The target was a lumazine-binding protein from an unclassified Mesorhizobium, possibly just one domain of it.

Target sequence: MRAAFHPRASIIGNFQGAVEWLSVDAYVGEVMGAGLPPNTSPNWTVASLDITGDAATVKVEDEFGTTRFTDYLSLLKIAGEWKIVIKLYHLHH

The binder was a nanobody, numbered here sequentially along its chain.

Starting sequence: QVQLVESGGGLVQAGGSLRLSCAASGRTSSIYSMGWFRQAPGKEREFVAVVYRRTGTTDYAHSVKGRFTISRDNAKNTVYLQMNSLKPEDTAVYYCAVKAWDDDDRLQFYWGQGTQVTVSS

Predicted structure:
């Protein structure tokens, strides 16, 4: 299952000189609205994972279209489920 | 490529309203989202509002939520920013911004030239 976002999570990053600070609703709309315009398979890998109790950080390398991101996820375990509370991304050139 | 032209800026008294428009042309079928950023003198450019093409989902900066409304006319490839209850701190150059797929299937920002909004007390 794709990691579920906490409803109050933030998606933050610098996209080509403009800092975005998006809600989950905006981010889900962005993902759903984008579609994969050429049928590119999204690729992602976990580069690192660090868990302490109910808190975790995950570094992910991914592609969206031909664009590559490095994501830093902060997660909290709430009611037995891991929820993403922050996604901080870096856009590669 | 997508070209953007903003309009609707001007001088307004505090408490007043303005409506900004941004018309997109060119490769408009590739537009993914349309929105607004603003930049006051000596400050960093900041996010104001966005609307997504397919879902119509909107998002706003905390500082403008409840006062500004973004909307889109799909037939005209135009986005609007209705700005109500304007404050002097809303004074800035407002930039239309579009995310769109380029010819190489990269997601890119495209920017307008900006339109000045000045709110006097």
């Amino acid at each position: 299952m794709r990691a579920a976002f906490h409803p109050r999570a933030s998606i933050i990053g610098n996209f080509q000189g403009a800092v975005e600070w998006l809600s989950v609703d905006a981010y889900v709309g962005e993902v759903m609205g984008a579609g994969l315009p050429p049928n590119t398979s999204p690729n992602w890998t976990v580069a690192s994972l660090d868990i302490t109790g109910d808190a975790a950080t995950v570094k992910v390398e991914d592609e969206f279209g031909t664009t590559r991101f490095t994501d830093y996820l902060s997660l909290l375990k709430i009611a037995g489920e891991w929820k993403i509370v922050i996604k901080l991304y870096h856009l590669h050139h | 490529q997508v070209q953007l032209v903003e309009s609707g800026g001007g001088l307004v008294q505090a408490g007043g309203s303005l409506r900004l428009s941004c018309a997109a042309s060119g490769r408009t079928s590739s537009i993914y989202s349309m929105g607004w950023f603003r930049q006051a003198p000596g400050k960093e450019r900041e996010f104001v509002a966005v609307v997504y093409r397919r879902t119509g989902t909107t998002d706003y900066a905390h500082s403008v939520k409840g006062r500004f409304t973004i909307s889109r006319d799909n037939a005209k490839n135009t986005v609007y920013l209705q700005m109500n209850s304007l404050k002097p701190e809303d004074t800035a150059v407002y930039y239309c911004a579009v995310k769109a797929w380029d010819d190489d299937d990269r997601l890119q920002f495209y920017w307008g030239q900006g339109t000045q909004v000045t709110v006097s007390s």

The target's site spanned a strand around F15 to L22, a helix carrying A26 and E30, and neighboring loops, including the one bearing T66. Initially, the binder's CDR1 and CDR2 faced the helix, while CDR3 reached from the strand to T66. All structures were computed, and each mutation's effect was inferred from how a predicted interface scored, with nothing measured.

## Round 1

With T to R at position 55 (CDR2) and F to M at position 109 (CDR3), the modelled interface improved. T55 had only grazed the target, whereas the longer R55 hydrogen-bonded to the backbone of target G29 and engaged E30. M109 kept the phenylalanine's contacts with target F15 and Q16 but lost A18. Either mutation could have been responsible, and both entered the current lead.

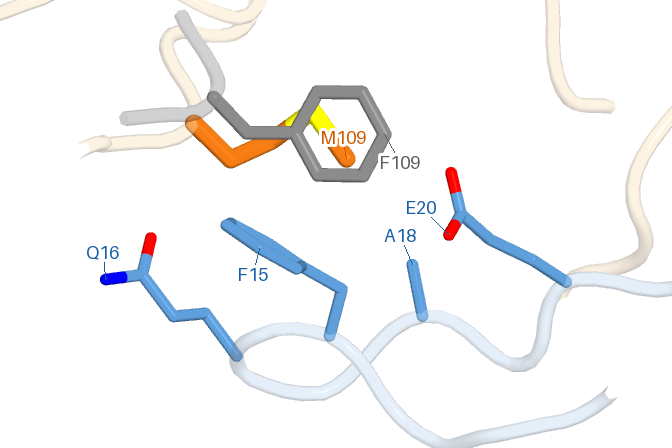
F to M at position 109 near target F15, Q16, A18 and E20, with the old side chain gray, the new one orange and target residues blue. Dashes in these pictures mark polar contacts in a single prediction; the text follows the consensus of the predictions, so the two can differ.

## Round 2

T to L at position 57 (CDR2) and R to L at position 106 (CDR3) came out far behind in the prediction. No reliable complex emerged. T57 had hydrogen-bonded to target E30, and R106 to the backbone of target H92 and H93, bonds that leucine side chains cannot make.

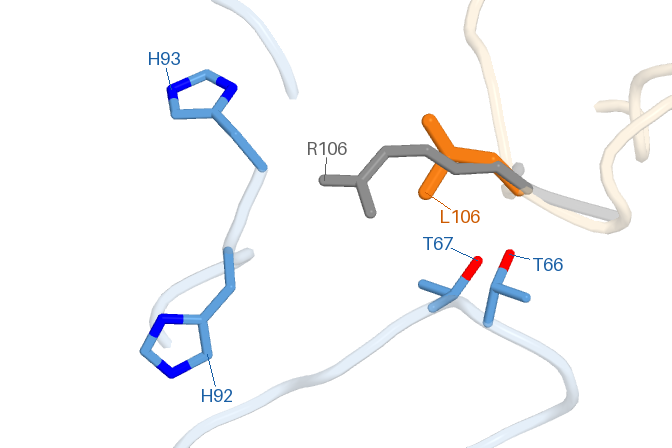
R to L at position 106, with target T66, T67, H92 and H93.

## Round 3

The predicted effect was positive for T to S at position 57, T to L at position 58 and R to Y at position 106. The smaller S57 kept its hydrogen bond to target E30 and added another through its backbone. Y106 laid its ring against target T67 and H93 while still bonding to H92's backbone. Position 58 stayed peripheral. All three were carried forward, their separate contributions unknown.

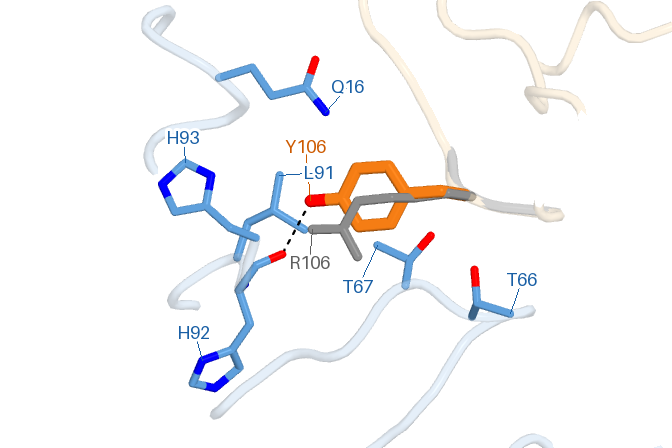
R to Y at position 106, with target Q16, T66, T67 and L91 to H93.

## Round 4

L to Y at position 58 (CDR2) came out behind the current lead in the prediction. Both residues merely brushed target A26, but binder R54 lost contacts with target E30, suggesting an indirect effect on the loop.

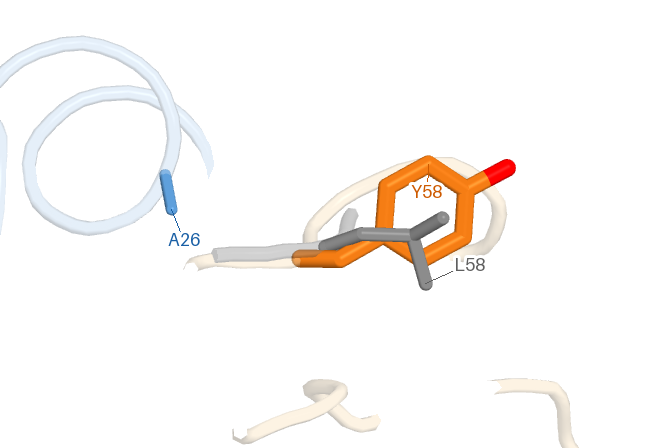
L to Y at position 58, beside target A26.

## Round 5

Q to Y at position 108 (CDR3) came out ahead in the prediction and joined the current lead. Neither residue made much contact with target F15 or Q16, so local contacts did not explain the gain. Elsewhere, binder R54 gained a bond to the backbone of target M32, and binder D59 and D105 met target L22 and P37, respectively.

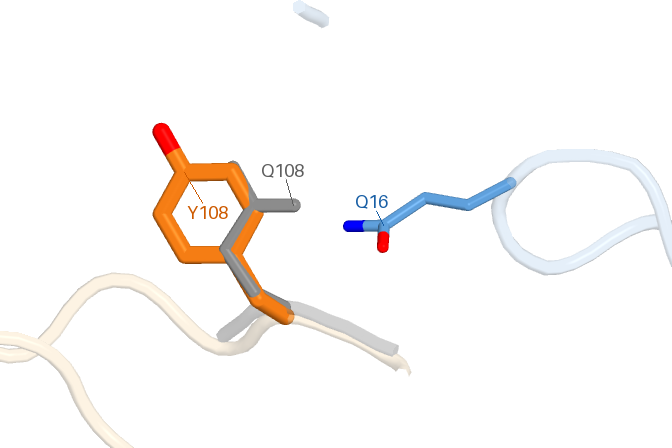
Q to Y at position 108, beside target Q16.

## Round 6

Combining Y to L at position 32 (CDR1), D to A at position 104 and Y to D at position 106 (both CDR3) had a strongly negative predicted effect. The binder could not be placed reliably. Y32 had bonded to the backbone of target E30 and touched F64, while Y106 had covered target T67 and H93. Losing both rings was a plausible cause.

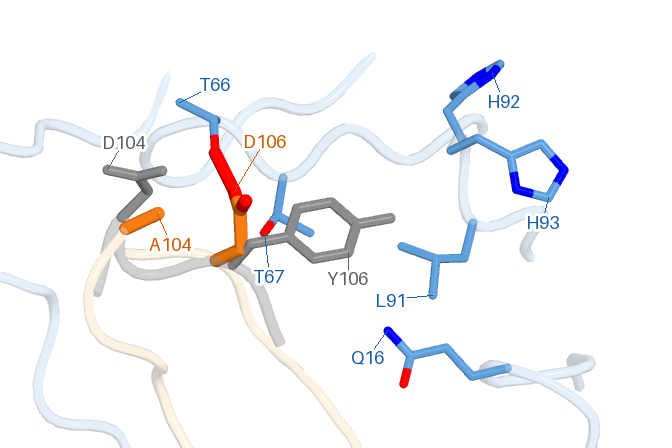
Y to D at position 106 and D to A at position 104, with target Q16, T66, T67 and L91 to H93.

## Round 7

K to Q at position 99 (CDR3) fell far behind in the prediction, leaving no dependable binding pose. K99 had rested against target F15 and formed a salt bridge with E20. Neutral glutamine could not supply that charge pairing, which probably anchored the loop.

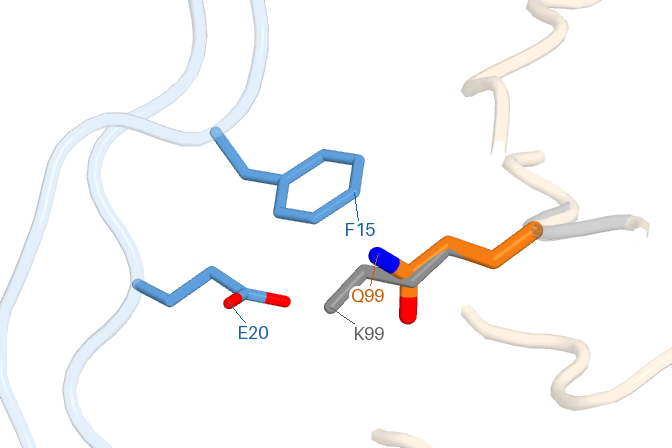
K to Q at position 99, laid onto the earlier design's pose, with target F15 and E20.

## Round 8

The modelled interface deteriorated sharply with Y to N at position 32 and D to E at position 105 (CDR3). N32 lost the tyrosine's hold on target E30 and F64, and binder R54 shed bonds to the target backbone. E105 kept a backbone bond to target T66 and reached T40, but the added contacts did not rescue the pair.

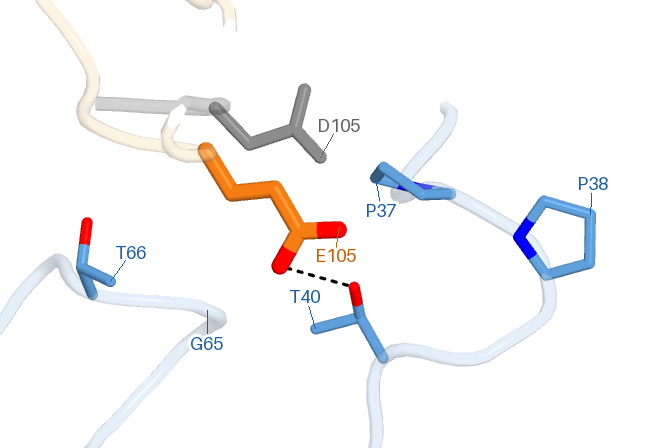
D to E at position 105, with target P37, P38, T40, G65 and T66.

## Round 9

For D to A at position 104 with D to E at position 105, the predicted effect was negative. Backbone bonds to target T66 survived, as they need no particular side chain. However, position 105 lost target P37, and binder R54 lost target M32 and L36, perhaps reflecting a shifted fit.

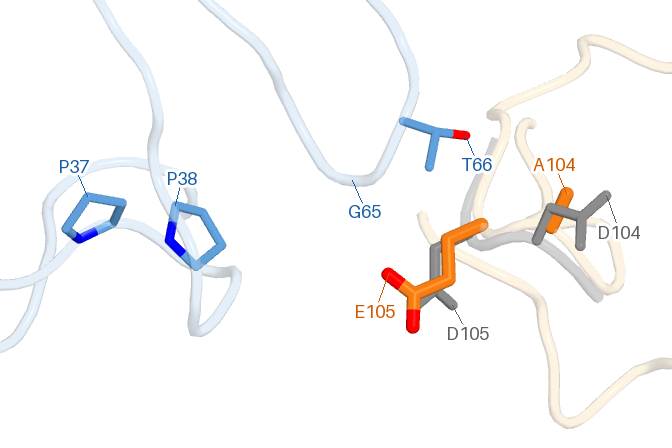
D to E at position 105 and D to A at position 104, with target P37, P38, G65 and T66.

## Round 10

R to V at position 54 (CDR2), L to R at position 107 and Y to F at position 108 (both CDR3) came out far behind in the prediction. The pose became uncertain. Valine could not replace R54's bonds to the backbone of target G29, E30, M32 and A34, and arginine put a charge where L107 had nestled against target F15 and F64. Either might have been decisive.

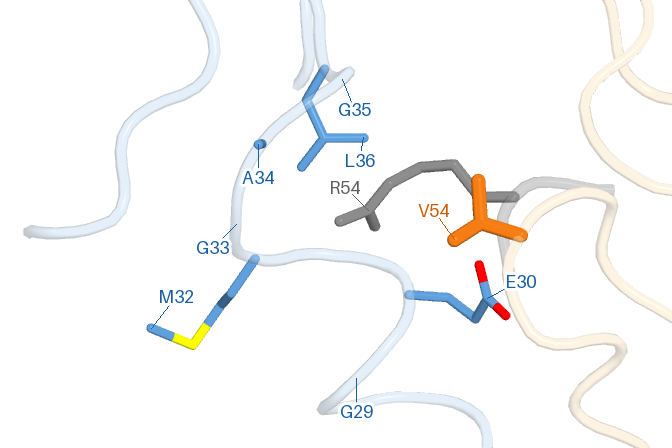
R to V at position 54, laid onto the earlier design's pose, with target G29, E30 and M32 to L36.

## Round 11

S to W at position 57, Y to N at position 108 and M to Q at position 109 had a large negative predicted effect. Bulky W57 touched target G29 but gave up serine's bonds to E30, possibly crowding the helix. N108 gained a hydrogen bond to target Q16, and Q109 retained methionine's contacts, making position 57 the likeliest suspect.

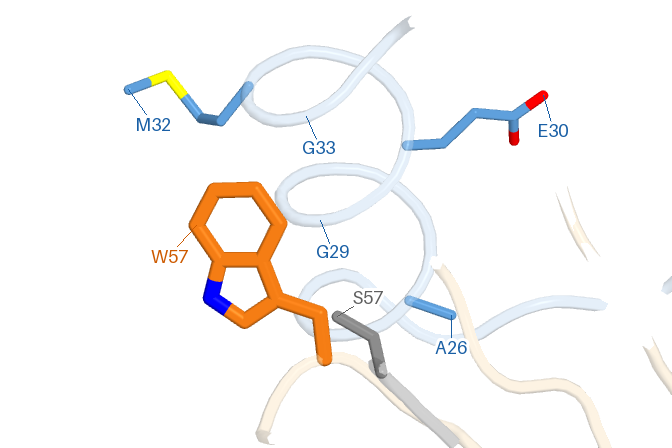
S to W at position 57, with target A26, G29, E30, M32 and G33.

## Round 12

With Y to F at position 32 and R to Y at position 55, the modelled interface deteriorated greatly. F32, lacking the hydroxyl, lost the bond to target E30's backbone and the contact with F64. Y55 stayed against target E30 but no longer bonded to G29. The two losses could not be separated.

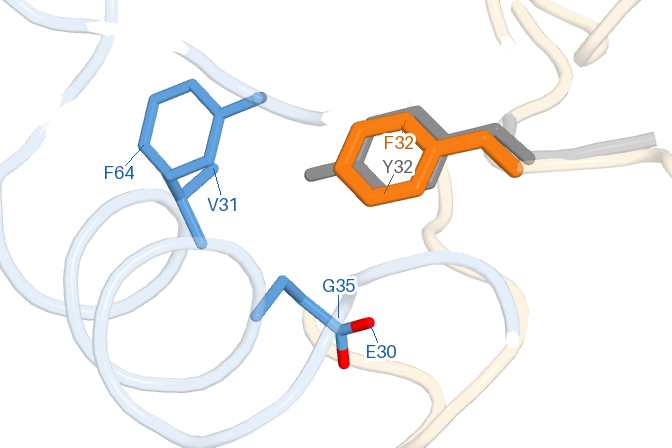
Y to F at position 32, with target E30, V31, G35 and F64.

## Round 13

R to Y at position 54 came out behind in the prediction. The ring lay against target A34 and G35 but made none of arginine's backbone bonds. This end of the helix appeared to suit a side chain able to donate several hydrogen bonds.

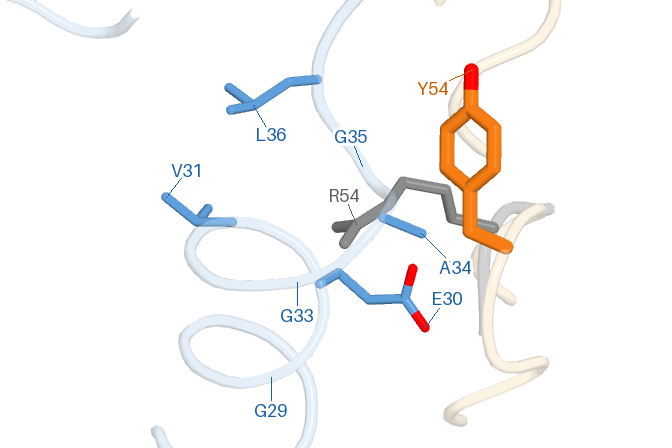
R to Y at position 54, with target G29 to V31 and G33 to L36.

## Round 14

The predicted effect of S to G at position 57 and Y to S at position 106 was strongly negative. No trustworthy pose was found. Glycine removed the hydroxyl that had bonded to target E30, and serine was probably too short to cover target T67 and H93.

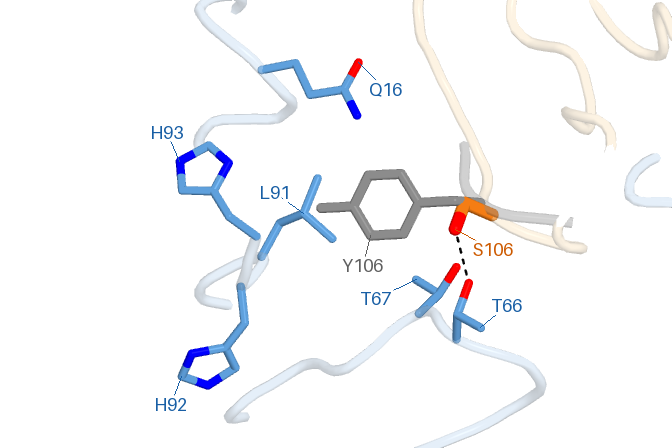
Y to S at position 106, with target Q16, T66, T67 and L91 to H93.

## Round 15

Y to V at position 32, alone, made the modelled interface deteriorate sharply. Valine touched target A34 instead of E30 and F64, and binder R54 lost bonds to target E30 and M32. The tyrosine may therefore also have helped position CDR2.

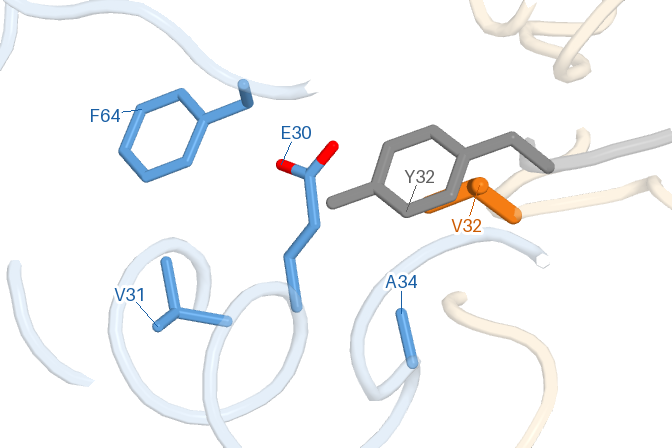
Y to V at position 32, with target E30, V31, A34 and F64.

## Round 16

D to E at position 59 (CDR2) and K to R at position 99 finished far behind in the prediction, without a credible pose. Both preserved charge but enlarged the side chain. D59's bonds to target S23, or K99's salt bridge with target E20, may have required a precise fit.

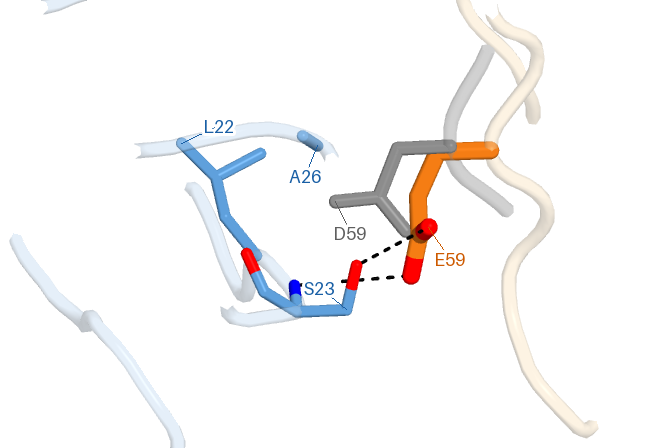
D to E at position 59, with target L22, S23 and A26.

## Round 17

On its own, Y to L at position 32 had a strongly negative predicted effect. Leucine only skimmed target V31, and binder R54 lost target M32 and L36. As with valine, hydrophobicity apparently could not replace tyrosine's reach and hydroxyl.

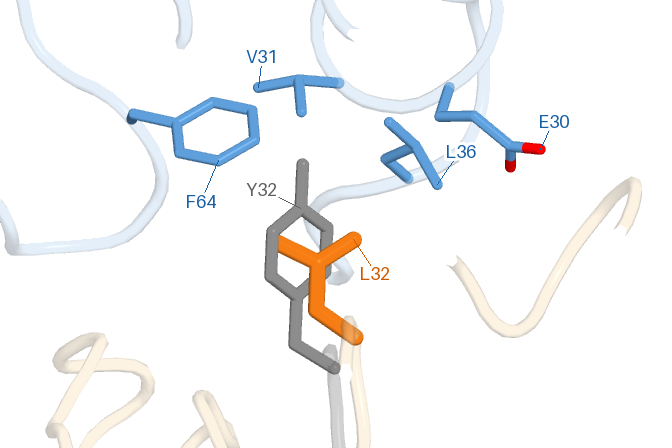
Y to L at position 32, with target E30, V31, L36 and F64.

## What the predictions favor

The best design came from round 5 and carried R55, S57, L58, Y106, Y108 and M109. It came out far ahead of the start in the prediction, with a confidently modelled interface.

Final sequence: QVQLVESGGGLVQAGGSLRLSCAASGRTSSIYSMGWFRQAPGKEREFVAVVYRRRGSLDYAHSVKGRFTISRDNAKNTVYLQMNSLKPEDTAVYYCAVKAWDDDDYLYMYWGQGTQVTVSS

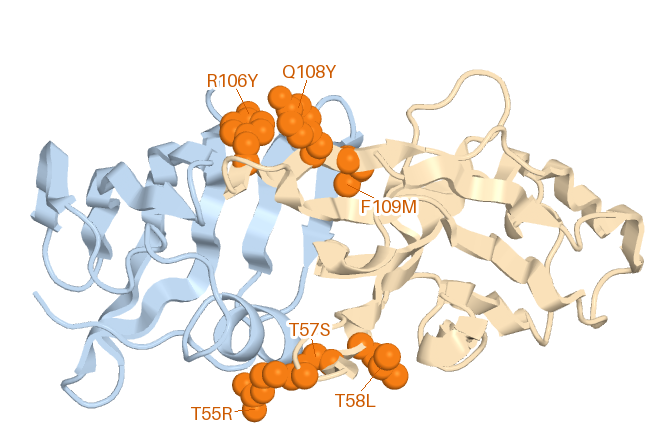
The final complex, with the target pale blue, the binder pale orange and side chains that differ from the start as orange spheres.

Around the target's helix, the predictions favor hydrogen-bond donors: binder Y32 bridging target E30 and F64, R54 and R55 reaching backbone carbonyls, and a small hydroxyl residue at binder position 57. Along the strand, they favor binder K99 against target E20 and D59 against target S23. Target F15, P37 and F64 offer nonpolar surfaces for binder W101, L107 and M109, while binder Y106 covers target T67 and H93 and the CDR3 backbone pairs with target T66.

Single mutations argue most directly against aliphatic residues at binder position 32, glutamine at 99 and tyrosine at 54 or 58, and for tyrosine over glutamine at 108 despite its scant contact. Combined mutations suggest, less firmly, avoiding bulk or glycine at 57, nonaromatic replacements for Y106, charge at 107 and enlargement of D59, K99 or D105.